Researcher: The target is a PPOX class F420-dependent oxidoreductase from Streptomycetaceae. Its site spans a helix bearing leucines and an arginine, along with nearby strands and charged loops.

Target sequence: MSRLTEFARRLASGPNYATIATIGKDGLPQQSVVWVKATDDGIAFSTVEGRVKHLNLLRDPRASVLIADRDNPYAYAVVRGAATMTRDGGPELIDELSHKYAGRSWLETATTPRVVVTIRAERVTEYGS

Starting nanobody: DVQLVESGGGLVQAGGSLRLSCAASGFTPSSIFEYWGRQAPGKGREWVSDIVLANGKIYYASSVKGRFTISRDNAKNTLYLQMNNLKPEDTALYYCVKIIRVSGYRYIPVWGQGTQVTVSS

Backbone model:
């Protein structure tokens, strides 16, 4: 069954930056930094329609997300699983994450809709837990 | 029941050209992202080219860049793939996918059955 470990949940709940890897052009991984939160069965992050990670996940929903403790980079979790995506709650999620990471409301500048990406925690690996 | 129907495949000699078409067999909601993939015998699926409908951005796999051109006829909601300078390595079943937003929130792929392209040397 999908679930975060307690260590991974703690990392995802705190203001630790995450790196998401998606399957990109020619099967090569594409990576970017995202703000994340823990969900019941995994993690969620925000993107917008048409961004490279969004398009990659539309073609291939497999994702790997590394969340490192911001004060100790040798303590990290890797969450792997399939993505699901929806616009439902898009503006609310990015605003929540903006408060968590930056301490302020989100000022949207994107011209395409916000997308909630949820990664089910199908596999979690840890280092330094 | 809605399916995508590919056409335009066939047997062609190396160096030749084919133009593939992908149309819906019935009513389909507007898509946001459309792509061509291919599958050679005994191999996994390979992404070939895509188009983002919102901004018209187009991407190609490195193996086909410069030889293949993706395009759409928006009025007919039809996706095309112009394939020039074909090589035996391009032999595959070519299929199209259109990504639909359902109720404006969820993303669902609609698949075609594919059209065979065979390139002889």
């Amino acid at each position: 069954m999908s679930r975060l470990t307690e260590f991974a949940r703690r990392l995802a709940s705190g203001p630790n930056y995450a790196t998401i890897a998606t399957i990109g052009k020619d099967g090569l991984p594409q990576q970017s930094v995202v703000w994340v939160k823990a969900t019941d069965d995994g993690i969620a992050f925000s993107t917008v329609e048409g961004r490279v990670k969004h398009l990659n996940l539309l073609r291939d929903p497999r994702a790997s997300v590394l969340i490192a403790d911001r004060d100790n980079p040798y303590a990290y979790a890797v969450v792997r699983g399939a993505a699901t995506m929806t616009r439902d709650g898009g503006p609310e999620l990015i605003d929540e994450l903006s408060h968590k990471y930056a301490g302020r409301s989100w000022l949207e500048t994107a011209t395409t809709p916000r997308v909630v990406v949820t990664i089910r925690a199908e596999r979690v690996t840890e280092y330094g837990s | 029941d809605v399916q995508l129907v590919e056409s335009g495949g066939g047997l062609v000699q190396a160096g030749g050209s084919l133009r593939l078409s992908c149309a819906a067999s019935g009513f389909t909601p507007s898509s946001i992202f459309e792509y061509w993939g291919r599958q050679a015998p005994g191999k996994g699926r390979e992404w070939v080219s895509d188009i983002v409908l919102a901004n018209g951005k187009i991407y190609y796999a490195s193996s086909v860049k410069g030889r293949f051109t993706i395009s759409r006829d928006n009025a007919k909601n039809t996706l095309y793939l112009q394939m020039n300078n074909l090589k035996p390595e391009d032999t595959a079943l070519y299929y199209c996918v259109k990504i639909i937003r359902v109720s404006g929130y969820r993303y669902i792929p609609v698949w075609g059955q594919g059209t065979q392209v065979t390139v002889s040397s």

Modeller: Numbering runs sequentially along each chain, without an antibody scheme. Every structure and outcome is computed rather than measured, by predicting complexes and comparing their interfaces. Each round is judged against the parent, the best design so far.

Researcher: If the parent acquires R101E in CDR3, which way does binding move?

Modeller: Sharply downward, the prediction says. Binder R101 forms a salt bridge with target E49, despite lying near target R87. With glutamate, no reliable pose emerges, plausibly because attraction to E49 becomes repulsion.

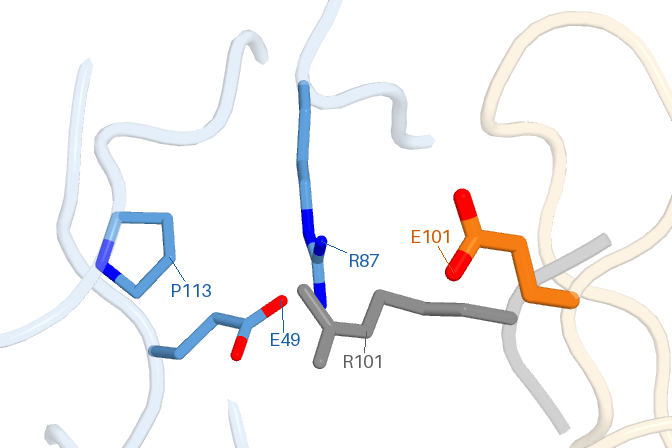
R101E beside target E49, R87 and P113, with the old side chain gray, the new one orange and target residues blue. In every panel, a dashed line is a polar contact in that particular model; the text follows the consensus of the predictions, so the two can differ.

Researcher: How does F33G in CDR1 look?

Modeller: Very poor; predicted binding deteriorates greatly. The phenylalanine rests against target L55, L58 and R59 on the helix. Glycine probably leaves that largely hydrophobic patch uncovered, though the variant cannot be placed with confidence.

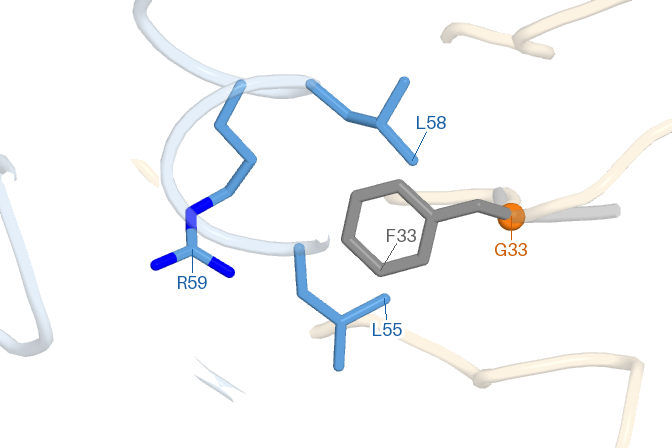
F33G laid onto the parent's pose, with target L55, L58 and R59.

Researcher: Imagine only Y105H, in CDR3. How does affinity compare?

Modeller: Predicted affinity is roughly unchanged, so the parent stays. Both residues hydrogen-bond backbone to backbone with target R87 and touch target D88. Histidine loses the packing against R87 but adds hydrogen bonds to target T86 and D88, apparently an even trade.

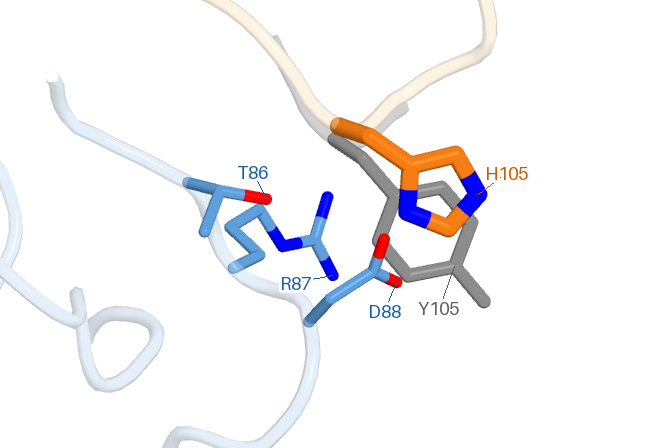
Y105H with target T86, R87 and D88.

Researcher: Would A54L, in CDR2, outcompete the parent?

Modeller: Yes, it is predicted to, and it becomes the parent. Alanine has no consistent contact, whereas leucine reaches target E49. The longer side chain probably adds useful packing, since even glutamate has a nonpolar stretch.

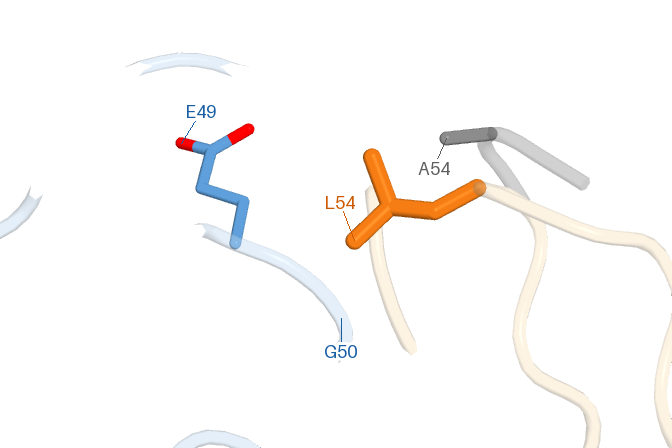
A54L with target E49 and G50.

Researcher: Does Y107L in CDR3 make it bind better?

Modeller: No, modelled binding is far worse. The tyrosine hydrogen-bonds to target E49 and lies against it and target H54, L58, M85, R87 and V115. Leucine yields no dependable pose, suggesting that hydrophobicity cannot replace the ring's reach and hydroxyl.

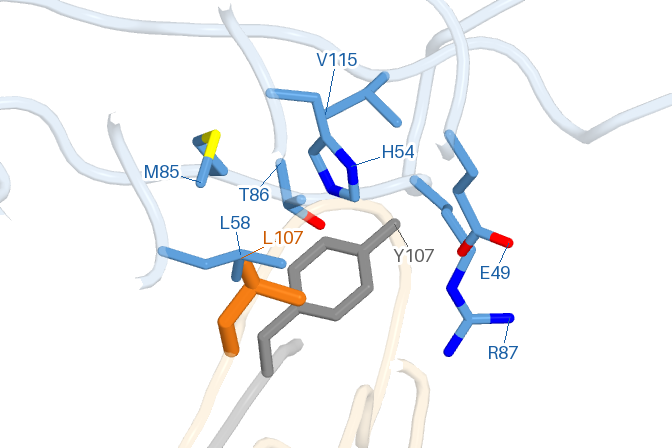
Y107L laid onto the parent's pose, with target residues including E49, H54, L58 and M85.

Researcher: And if the parent takes Y107N, where does binding go?

Modeller: Steeply down in the prediction, again without a settled pose. Asparagine can form hydrogen bonds, but is probably too short to span the surface that tyrosine covers.

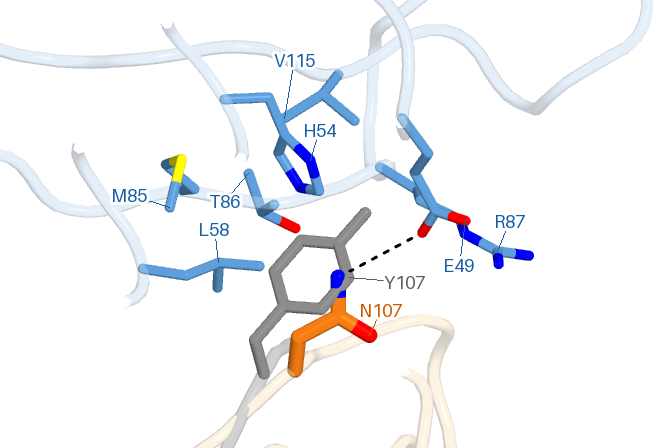
Y107N with target residues including E49, H54, M85 and V115.

Researcher: How does R101Q look for binding?

Modeller: Poor; predicted binding weakens. Glutamine still touches target R87 and removes the like-charge pairing there, but gives up the salt bridge to target E49. Together with the larger loss from glutamate, this suggests that the positive charge is worth its awkward neighbour.

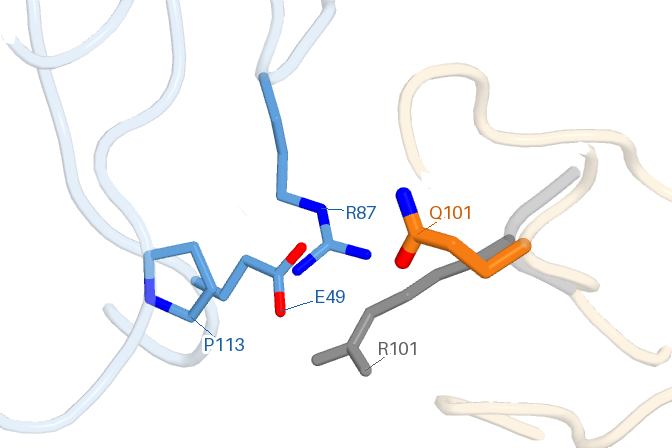
R101Q with target E49, R87 and P113.

Researcher: Picture a version differing only by R106L, in CDR3. How does its affinity compare?

Modeller: Much lower, as computed. The arginine only grazes target M85, T86 and R87, and leucine holds no lasting contact, while binder R101 gains packing against target E49. These contacts don't explain so large a loss.

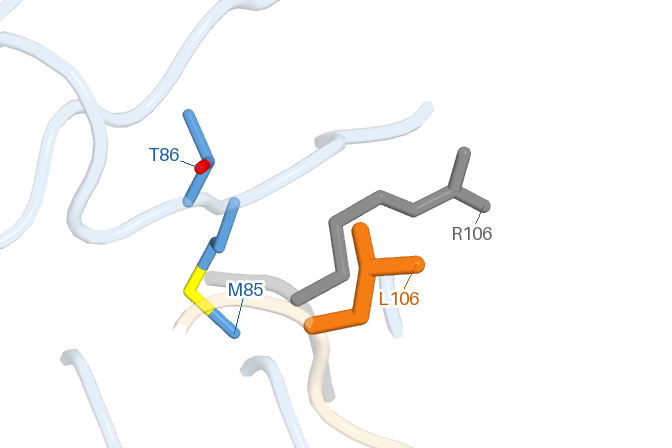
R106L with target M85 and T86.

Researcher: Would a variant with both D50E and L54K, in CDR2, beat the parent?

Modeller: No, it is expected to lose badly. In the parent, binder D50 forms a salt bridge with target R59, and binder L54 leans on target E49. The variant's pose is uncertain. A longer acid might misalign the bridge, or lysine might pack less well, but neither mutation can be blamed separately.

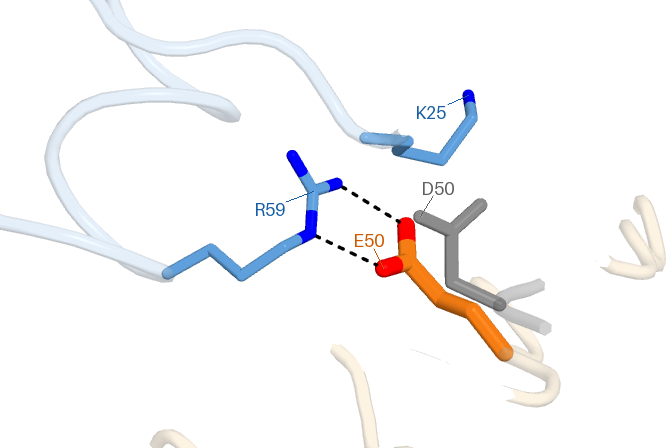
D50E with target K25 and R59.

Researcher: Does Y59D in CDR2 improve binding?

Modeller: Yes, predicted binding rises, and the mutation is carried forward. Tyrosine hardly reaches target K25, while aspartate forms a salt bridge with it, as binder D50 now does too. That charge pairing seems to outweigh the packing lost by binder F33 and W47 on target R59, and by binder V52 on target L55.

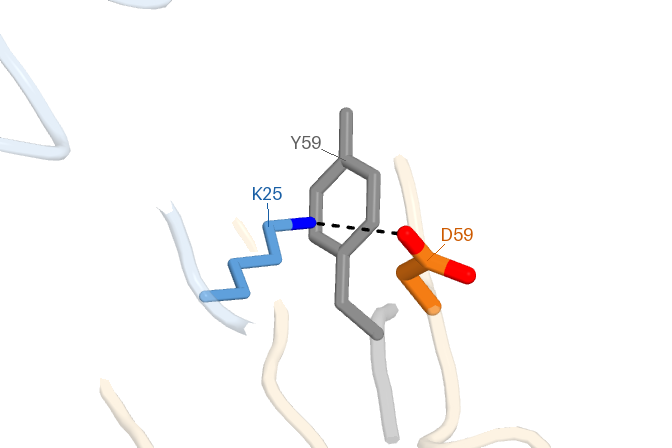
Y59D with target K25.

Researcher: Suppose this parent acquires F33W. Which way does binding move?

Modeller: Far downward, by prediction. Tryptophan keeps contact with target L55 but exchanges target L58 for R59. Binder V52 regains L55, while binder Y107 loses target M85. The larger ring may fit the helix poorly and shift neighbouring contacts.

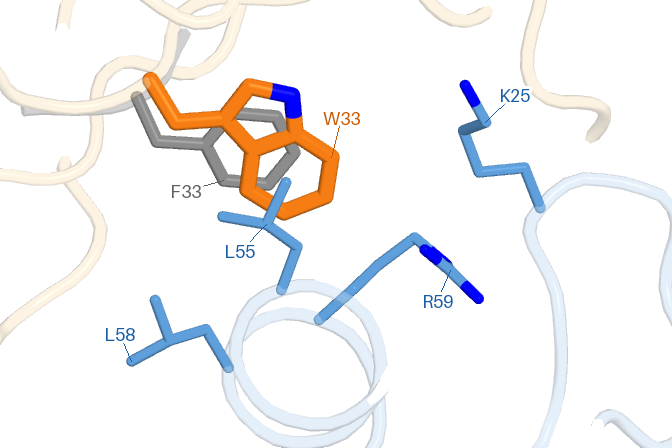
F33W with target K25, L55, L58 and R59.

Researcher: What is the outlook for Y107K?

Modeller: Very poor; modelled binding falls sharply, with no trustworthy pose. Lysine could in principle pair with target E49, but a flexible charged chain probably cannot reproduce the ring's packing against target H54, L58, M85 and R87.

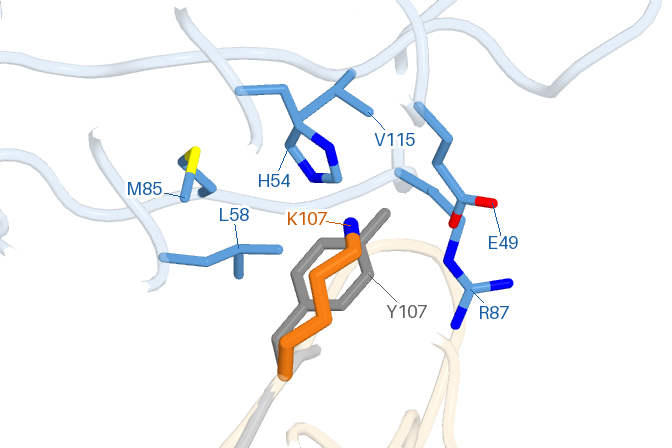
Y107K laid onto the parent's pose, with target residues including E49, H54, L58 and M85.

Researcher: With Y105G as the only difference, how does affinity compare?

Modeller: Predicted affinity is higher, making this the parent. Glycine gives up packing against target R87 and D88, but keeps the backbone pairing with R87 and adds another hydrogen bond to it. Binder G104 gains a backbone hydrogen bond to target T86, and binder I32 meets target E49. Glycine's flexibility may let the loop settle more snugly.

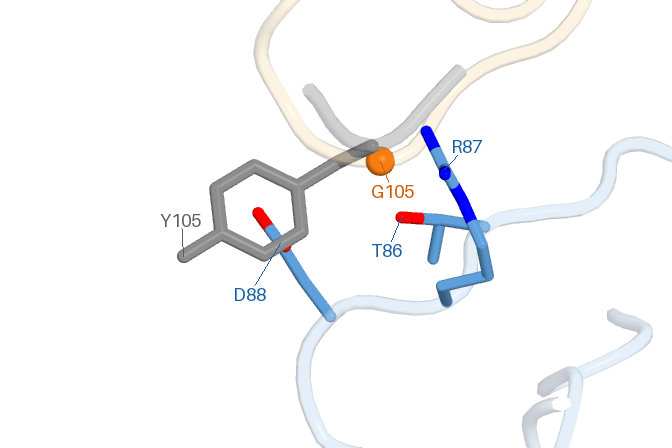
Y105G with target T86, R87 and D88.

Researcher: Would G105R outcompete that parent?

Modeller: No, it is predicted to lose. Arginine adds a salt bridge to target D88 and a backbone hydrogen bond to target T86, and keeps the backbone pairing with target R87. However, glycine's extra bond disappears, along with those new I32 and G104 contacts and binder Y107's packing on R87. Loop fit seems to matter more here than an added charge pair.

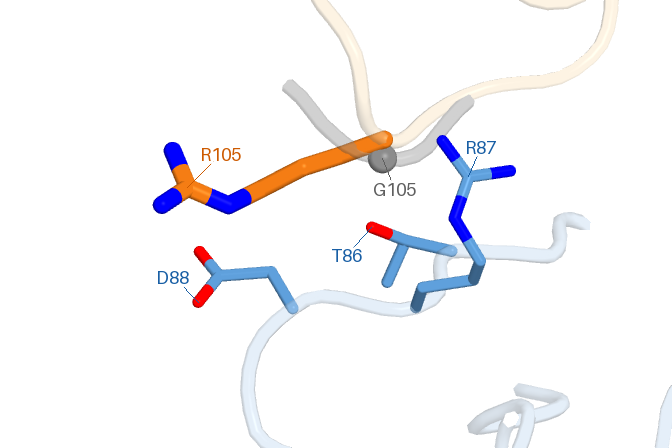
G105R with target T86, R87 and D88.

Researcher: Does V52M in CDR2 help binding?

Modeller: No, computed binding is worse. Either side chain touches target L55. Binder F33 regains target R59, while binder I32 loses target E49. The longer methionine may nudge the interface, though the contacts offer no clear cause.

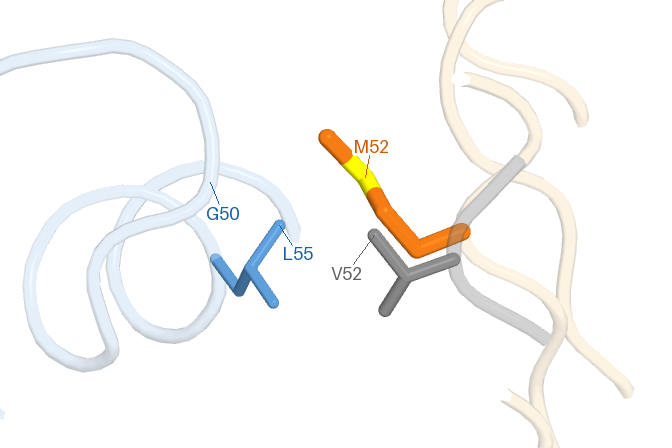
V52M with target G50 and L55.

Researcher: If the parent acquires F33L in CDR1 and V102M in CDR3, where does binding go?

Modeller: Upward, according to the prediction, and both are kept. Leucine stays against target L58 and trades target L55 for R59. Binder V102 only brushes target R87, whereas M102 makes a backbone hydrogen bond to it. Binder R101 gains packing on target E49, while binder G104 loses its bond to target T86 and G105 its extra bond to R87. Neither mutation appears alone, so the gain belongs to the pair.

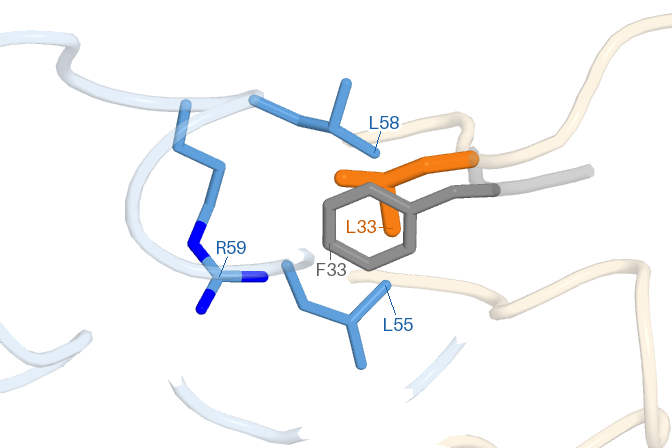
F33L with target L55, L58 and R59.

Researcher: Which design is best overall?

Modeller: The one carrying F33L, A54L, Y59D, V102M and Y105G, which is predicted to bind far better than the start.

Final nanobody: DVQLVESGGGLVQAGGSLRLSCAASGFTPSSILEYWGRQAPGKGREWVSDIVLLNGKIDYASSVKGRFTISRDNAKNTLYLQMNNLKPEDTALYYCVKIIRMSGGRYIPVWGQGTQVTVSS

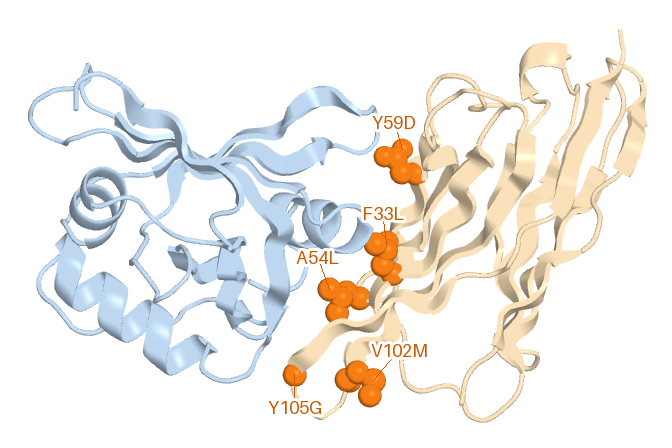
The whole final complex, with the target pale blue, the binder pale orange and side chains that differ from the start as orange spheres.

Researcher: So what does this target want from a binder?

Modeller: The predictions favor tyrosine at binder 107, reaching from the target's helix to its strand, and arginine at 101, paired with target E49. They favor aspartates at binder 50 and 59 facing target R59 and K25, and leucine at binder 54 against E49. Along the helix they prefer moderately sized hydrophobic side chains: valine at 52, and at 33 either phenylalanine or leucine, the latter seen only with methionine at 102. At binder 105, glycine does best, with the backbone engaging target R87.

They argue against leucine, asparagine or lysine at 107, removing or reversing the charge at 101, glycine or tryptophan at 33, methionine at 52, and D50E combined with L54K. They also favor keeping binder R106, however little it touches the target.